# Designing a nanobody against a RelE/ParE family toxin

The surface this nanobody covers is mostly helical, with a strand alongside, and it mixes hydrophobic side chains with charged ones. It belongs to a RelE/ParE family toxin from a bacterial type II toxin-antitoxin system.

Target sequence: MKLVFSPVAIEDLQRLYIFISERNPSSLKKAAKRLRQAFEILKEHPLIGYELDHLTGIRELLVPFGKGNYVIRYRAEKKRVSIAHLWHSREDREAKEA

Starting nanobody: DVQLVESGGGLVQAGGSLGLSCAASGTIDDVYFVGWYRQAPGKQREMVATSVLGEMEIYADSAKGRFTISRDNAKNTVYLQMNSLKPEDTAVYYCNYLLQRSSGVAQLYWGQGTQVTVSS

This is the structural model for those sequences.
């Protein structure tokens, strides 16, 4: 399985790394390693995530880190895993204030 | 402070090849992303290729199979090899880095851009 990122997912990943480094700069290397491992798991086990919507085939994988989870929203396709969005659960809490 | 310098742009005939480079200088602890973006006149800037620390390489559909991102970690330099160039590849090409300095907060840095022109 190949791993593909949308342009939005690349921006999400950059934002996520900045978010982590703002809270604890020394943890960013560990966080990056944890995310790389999760992406390798998705390449090997594309259906491991929870199916969020039957019609679109969107899935989510939760990856424990710190006081929450990384959330990887993706779709398992015939030849690839397509990463649509990424965030940390603490970001989601902050974003809901809008 | 961190400075990014792109080079290698220029004029090339359709079907030709061109290599871009982007050197980062200054106080750099860790590099997490390096990438190439481009912006054609009247269009939005778009991602062309991104390399994540640990050698995960991501390409836009328009670049896949023709462009190759690579890096020299010792020189903090990222490259974009562009083959089978088309007139629609004409754009200003920008590199970016997401990196940590001694202050510890990761920041996104952009180069000034290098013009690539592909004539038919």
């Amino acid at each position: 399985m190949k791993l593909v990122f949308s342009p939005v997912a690349i921006e999400d990943l950059q934002r996520l790394y900045i978010f982590i480094s703002e809270r604890n700069p020394s943890s960013l290397k560990k966080a990056a390693k944890r995310l790389r491992q999760a992406f390798e798991i998705l390449k090997e086990h594309p259906l491991i995530g929870y199916e969020l919507d039957h019609l679109t085939g969107i899935r989510e994988l939760l990856v424990p880190f710190g006081k929450g989870n990384y959330v990887i929203r993706y779709r398992a396709e015939k030849k690839r895993v397509s990463i649509a969005h990424l965030w940390h659960s603490r970001e989601d809490r902050e974003a809901k204030e809008a | 402070d961190v400075q990014l310098v792109e080079s290698g742009g220029g004029l090339v005939q359709a079907g030709g090849s061109l290599g871009l480079s982007c050197a980062a200088s200054g106080t750099i602890d860790d590099v997490y992303f390096v990438g190439w973006y481009r912006q054609a006149p009247g269009k939005q800037r778009e991602m062309v290729a991104t390399s994540v620390l640990g050698e995960m390489e991501i390409y836009a559909d328009s670049a896949k199979g023709r462009f190759t991102i690579s890096r020299d970690n010792a020189k903090n330099t990222v490259y974009l090899q562009m083959n089978s160039l088309k007139p629609e590849d004409t754009a200003v090409y920008y590199c970016n880095y997401l990196l940590q300095r001694s202050s510890g907060v990761a920041q996104l840095y952009w180069g000034q851009g290098t013009q690539v022109t592909v004539s038919s």

Residues are numbered sequentially along each chain, not by an antibody scheme. Each candidate makes substitutions in the current lead, the best binder so far, often within its binding loops, CDR1 to CDR3. All structures and outcomes are computed rather than measured, so they may be mistaken.

1. The binder is altered by aspartate 30 to lysine, tyrosine 32 to histidine, asparagine 96 to glycine and glycine 104 to phenylalanine. Its predicted grip loosens greatly. In the starting design, Asp30 forms a salt bridge with target Lys29, and Tyr32 lies against target Tyr17, Leu28, Lys29 and Ala32. The candidate cannot be placed reliably. Lysine facing lysine may cause repulsion, but no single substitution can be blamed.

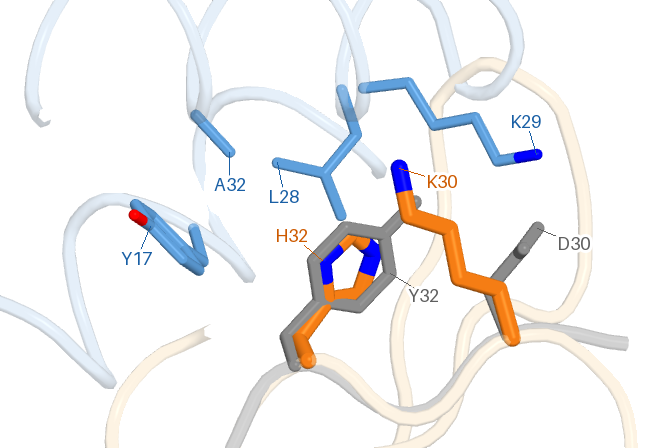
Tyrosine 32 to histidine and aspartate 30 to lysine on the earlier pose, with old side chains gray, new ones orange, and target Tyr17, Leu28, Lys29 and Ala32 blue. These views use one predicted model apiece and draw its polar contacts as dashes; a bond that most other predictions lack is treated as absent in the text.

2. Aspartate 30 to threonine, phenylalanine 33 to isoleucine, arginine 101 to glycine and alanine 106 to valine, versus the current lead: predicted weaker. The salt bridge from position 30 goes, while Ile33 keeps its predecessor's partners. Val106 touches target Ser21 and Leu28 but lacks alanine's backbone hydrogen bond to Ser21, and binder Gln100 loses its bond to the backbone of target Pro25. A disturbed CDR3 may be part of the cost.

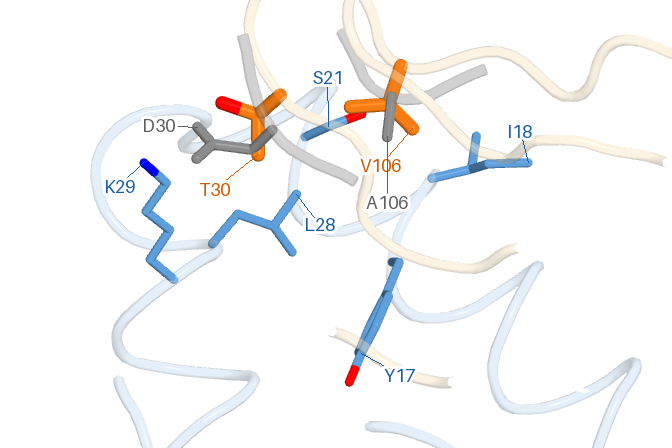
Alanine 106 to valine and aspartate 30 to threonine, with target Ser21, Leu28 and Lys29.

3. The candidate with valine 105 to histidine and alanine 106 to tryptophan shows a large loss of predicted affinity. The old residues rest on target Glu22 and hydrogen-bond to target Ser21, respectively. No dependable pose emerges, perhaps because the rings cannot fit where CDR3 runs close to the helix.

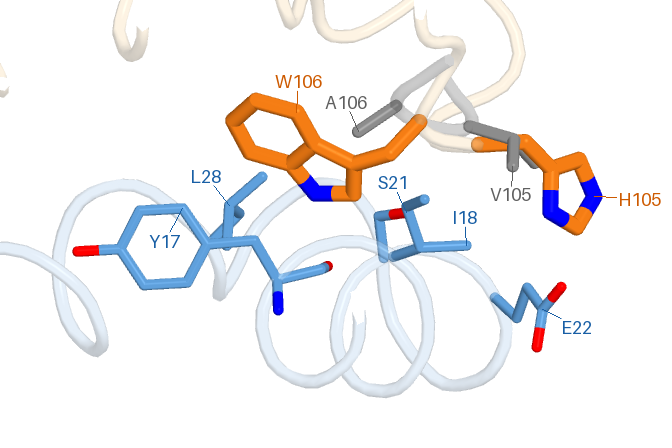
Alanine 106 to tryptophan and valine 105 to histidine on the earlier pose, near target Ser21, Glu22 and Leu28.

4. With leucine 53 to isoleucine and leucine 98 to tyrosine, the binder is expected to associate far less readily than the current lead. Leu53 only grazes target Arg36, whereas Leu98 nestles among target Gln14, Tyr17 and Ile18. Crowding by tyrosine is plausible, though the new pose is too uncertain to show it.

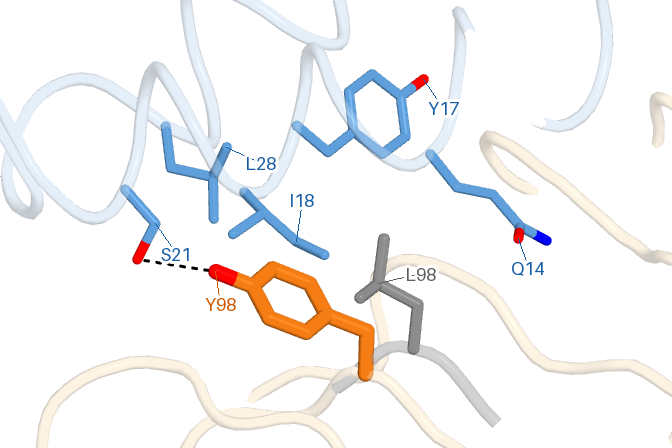
Leucine 98 to tyrosine, with target Gln14, Tyr17 and Ile18.

5. Modeling suggests that, with leucine 53 to proline, the binder roughly retains its affinity. The faint contact with target Arg36 disappears, as does binder Met56's contact with target Phe39. Leucine apparently contributes little here, and the starting design remains the lead.

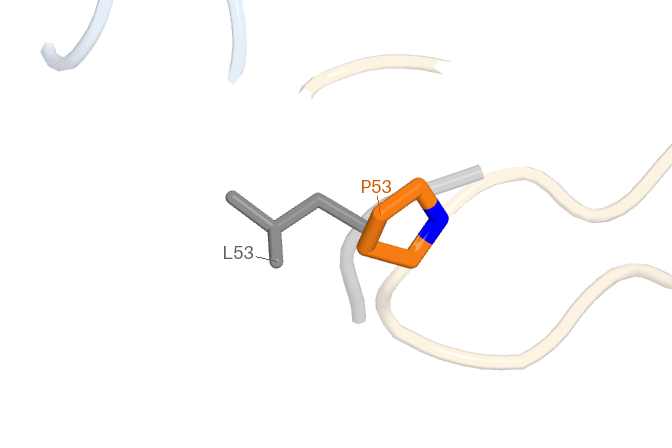
Leucine 53 to proline, with no target residue near enough to be drawn.

6. The binder receives tyrosine 32 to threonine, leucine 53 to isoleucine, glycine 54 to proline and methionine 56 to glutamine. Its predicted grip loosens. Thr32 keeps none of tyrosine's contacts, and Ile53 and Pro54 merely brush the target. Met56 sits on target Leu3, Phe5 and Phe39, a patch that polar Gln56 hardly engages. Lost packing at 32 and 56 is a likely cause.

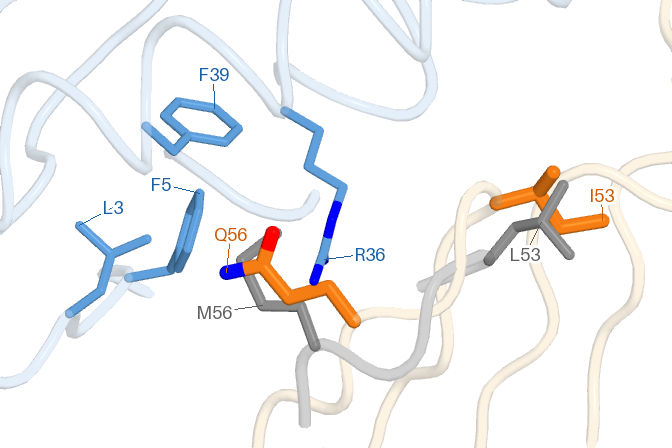
Methionine 56 to glutamine and leucine 53 to isoleucine, with target Leu3, Phe5, Arg36 and Phe39.

7. Leucine 53 to glutamate and isoleucine 58 to threonine, versus the current lead: predicted stronger. Glu53 settles against the oppositely charged target Arg36. Position 58 trades packing on target Phe5 and Ile10 for contact with Val4 and a hydrogen bond to the Phe5 backbone. Elsewhere, binder Asn96 bonds to target Gln14 and binder Leu108 meets target Ile18. Either substitution could be responsible, and both are carried forward.

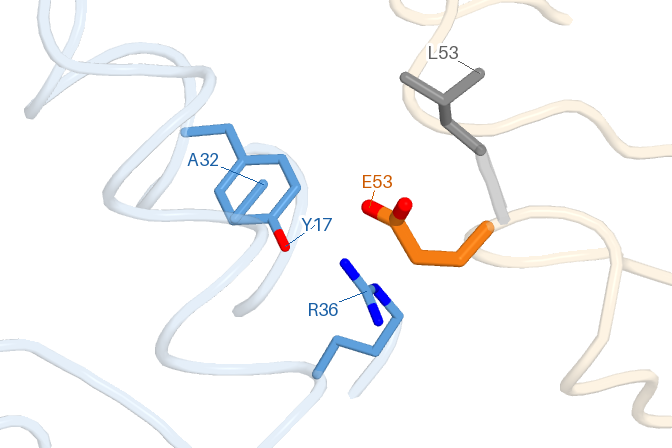
Leucine 53 to glutamate, with target Tyr17, Ala32 and Arg36.

8. The alanine 106 to glycine candidate shows a large loss of predicted affinity. Ala106 bonds through its backbone to target Ser21, and without its methyl group the binder has no trustworthy placement. Glycine could make the same bond, so its extra flexibility may be what unsettles the loop.

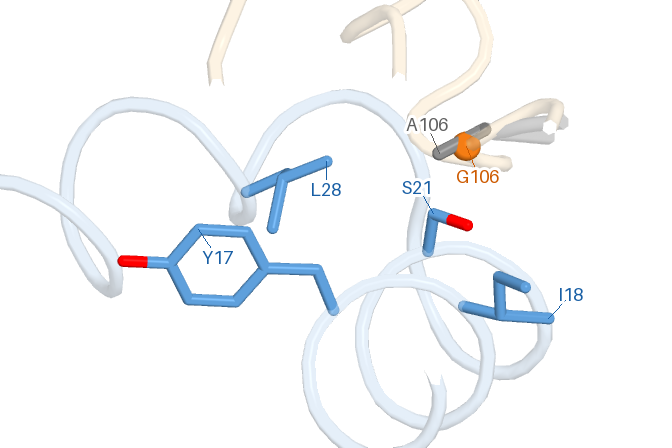
Alanine 106 to glycine on the earlier pose, near target Tyr17, Ile18, Ser21 and Leu28.

9. With leucine 98 to asparagine, the binder is expected to associate far less readily than the current lead. Leu98 covers target Tyr17 and Ile18, while the candidate finds no convincing pose. A short polar amide is probably a poor match for that hydrophobic surface.

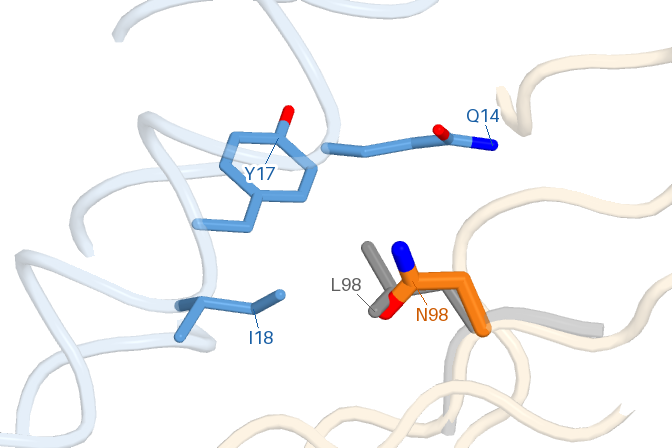
Leucine 98 to asparagine on the earlier pose, near target Gln14, Tyr17 and Ile18.

10. Modeling suggests that, with glycine 104 to isoleucine, the binder loses much of its affinity. Gly104 only skims target Pro25 and the new pose is unreliable, so contacts do not explain the result. The loop may need a backbone shape that glycine adopts easily, or may lack room for a side chain.

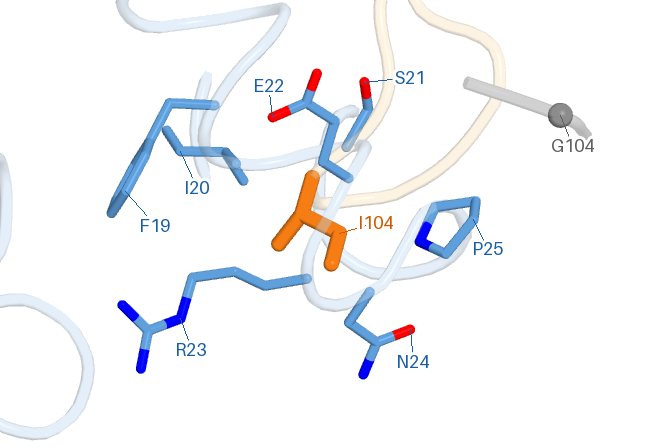
Glycine 104 to isoleucine on the earlier pose, beside target Phe19 through Pro25.

11. The binder is altered by valine 31 to isoleucine and methionine 56 to leucine. Its predicted grip tightens. Position 31 has no lasting contact before or after, and Leu56 keeps target Phe5 and Phe39 while giving up Leu3. These contacts do not account for the gain. Both substitutions enter the lead.

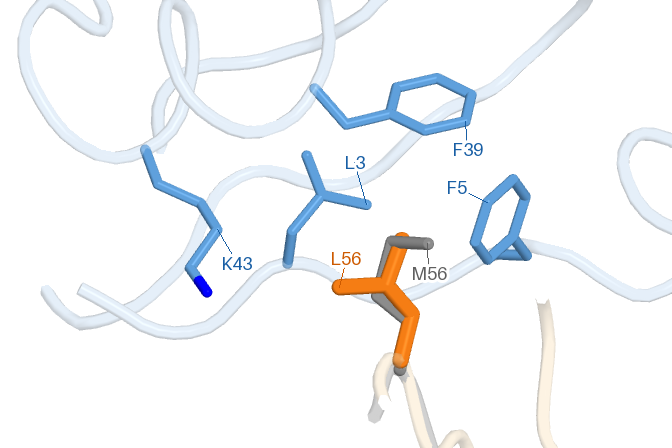
Methionine 56 to leucine, with target Leu3, Phe5, Phe39 and Lys43.

12. Serine 103 to aspartate and alanine 106 to aspartate, versus the current lead: predicted weaker. Position 103 loses its light touch on target Pro25. Asp106 meets target Leu28 and forms a salt bridge with Lys29, but the pose shifts, and both the bond to target Ser21 and binder Asp30's bridge disappear. The new charge pair seems only to replace an existing one.

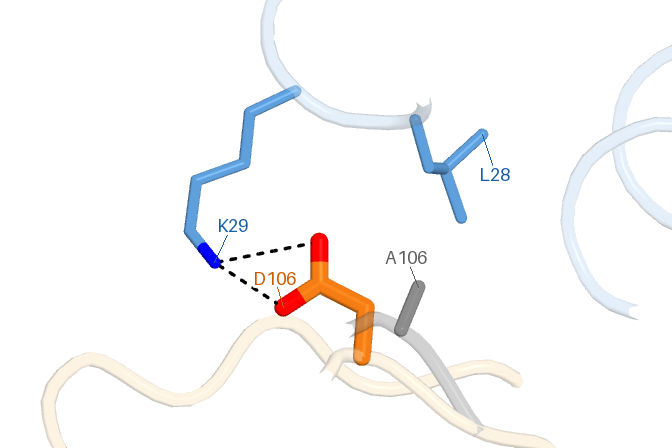
Alanine 106 to aspartate near target Leu28 and Lys29, with the old binder laid onto the new pose.

13. The candidate with tyrosine 32 to arginine and threonine 50 to tyrosine shows a large loss of predicted affinity. In a shifted pose, position 32 leaves target Tyr17, Leu28 and Ala32 to bond with the Pro25 backbone, and position 50 moves from target Ile10 to Leu13. The lost ring at 32, the added bulk at 50, or both may be responsible.

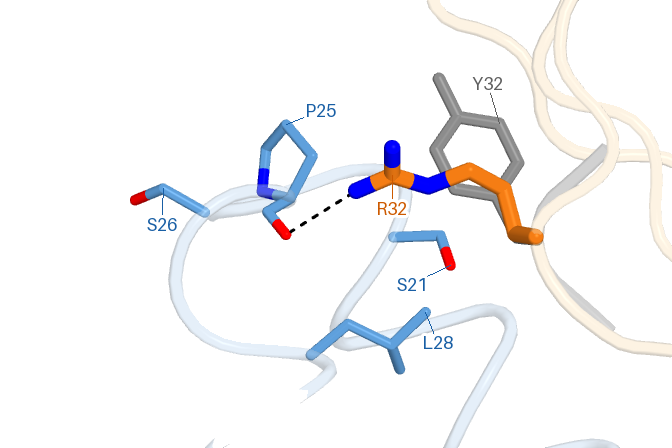
Tyrosine 32 to arginine near target Ser21, Pro25 and Leu28, with the old binder laid onto the new pose.

14. With phenylalanine 33 to methionine, the binder is expected to associate more readily than the current lead. In that lead Phe33 touches target Ile10 and Gln14, whereas Met33 also reaches Leu13 and Tyr17. A nonaromatic side chain may follow this helix face better, even though binder Asn96, Leu98 and Leu108 give up contacts. The substitution is kept.

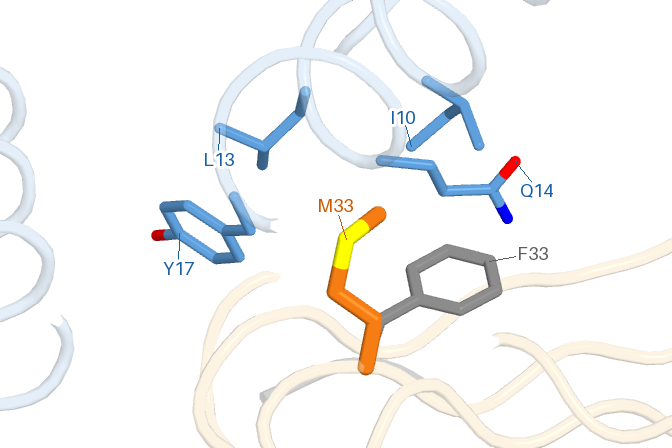
Phenylalanine 33 to methionine, with target Ile10, Leu13, Gln14 and Tyr17.

15. Modeling suggests that, with aspartate 30 to threonine and valine 105 to alanine, the binder keeps about the same affinity. Position 30 loses its salt bridge to target Lys29, but binder Asp29 takes it over, which may compensate. Ala105 touches target Ser21 as well as Glu22. The lead is unchanged.

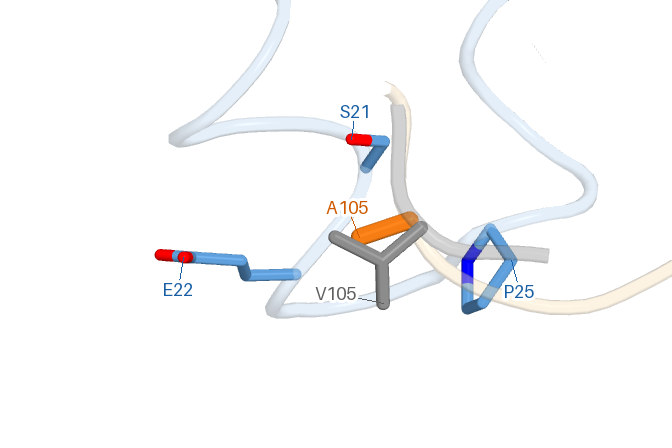
Valine 105 to alanine, with target Ser21, Glu22 and Pro25.

16. The binder receives tyrosine 32 to serine and threonine 58 to aspartate. Its predicted grip loosens greatly. Ser32 reaches only target Tyr17, dropping Leu28, Lys29 and Ala32. Asp58 preserves the backbone bond to target Phe5, although binder Val52 loses touch with that residue. The missing ring is the likelier cause, but it is not tested alone.

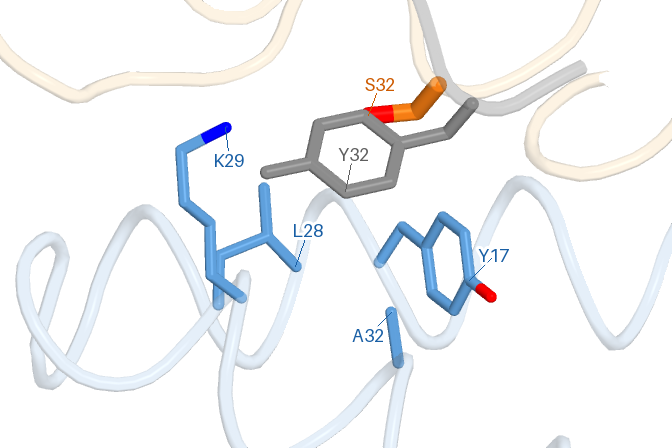
Tyrosine 32 to serine, with target Tyr17, Leu28, Lys29 and Ala32.

17. Aspartate 30 to threonine, methionine 33 to isoleucine, leucine 56 to phenylalanine and valine 105 to alanine, versus the current lead: predicted stronger. Phe56 extends beyond target Phe5 and Phe39 to Leu3, Arg36, Glu40 and Lys43. Ile33 holds target Leu13, Gln14 and Tyr17 but releases Ile10, and binder Asp29 again pairs with target Lys29. Since the substitutions at 30 and 105 are jointly neutral in candidate 15, the broader packing at 56 is an appealing but unproven explanation. All four are carried forward.

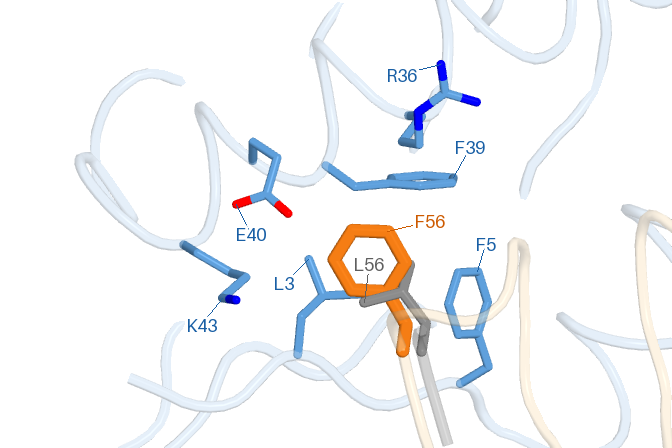
Leucine 56 to phenylalanine, with target Leu3, Phe5, Arg36, Phe39, Glu40 and Lys43.

18. The threonine 30 to valine candidate shows near parity in predicted affinity. Val30 leans on target Lys29, which threonine scarcely reaches, while binder Leu98 loses contact with target Gln14. These small changes may offset each other, and the lead keeps threonine.

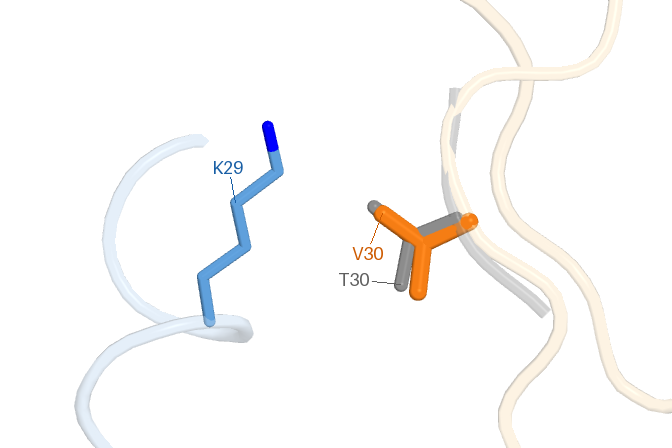
Threonine 30 to valine, with target Lys29.

The best design overall is candidate 17, predicted to bind far better than the start. It differs from the starting nanobody by carrying Thr30, Ile31, Ile33, Glu53, Phe56, Thr58 and Ala105.

Final nanobody: DVQLVESGGGLVQAGGSLGLSCAASGTIDTIYIVGWYRQAPGKQREMVATSVEGEFETYADSAKGRFTISRDNAKNTVYLQMNSLKPEDTAVYYCNYLLQRSSGAAQLYWGQGTQVTVSS

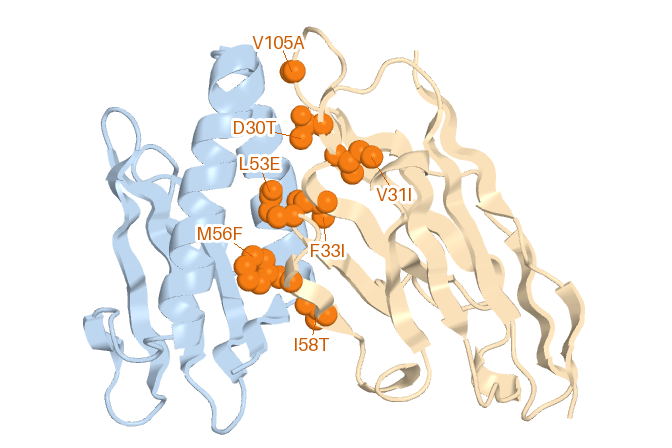
The final complex, with the target pale blue, the binder pale orange and side chains that differ from the start as orange spheres.

The predictions favor a binder that lays well-fitted hydrophobic side chains around target Tyr17. That means tyrosine at 32, methionine or isoleucine at 33, and leucine at 98. Every candidate replacing Tyr32 or Leu98 fares worse, although Tyr32 is never changed alone. At the patch formed by target Leu3, Phe5 and Phe39, they favor a hydrophobic residue at binder position 56, with phenylalanine reaching the most surface.

Around this core, they favor complementary polar groups. In the final model, binder Glu53 forms a salt bridge with target Arg36 and a hydrogen bond with target Tyr17, while binder Thr58 bonds to the backbone of target Phe5. An aspartate at binder position 29 or 30 can pair with target Lys29.

In CDR3, the predictions favor keeping Gly104 and Ala106, with valine or alanine between them, and preserving the hydrogen bonds to target Ser21 and Pro25. They argue against bulk at 104, against either glycine or larger residues at 106, and against new polar contacts that come at the price of the established pose.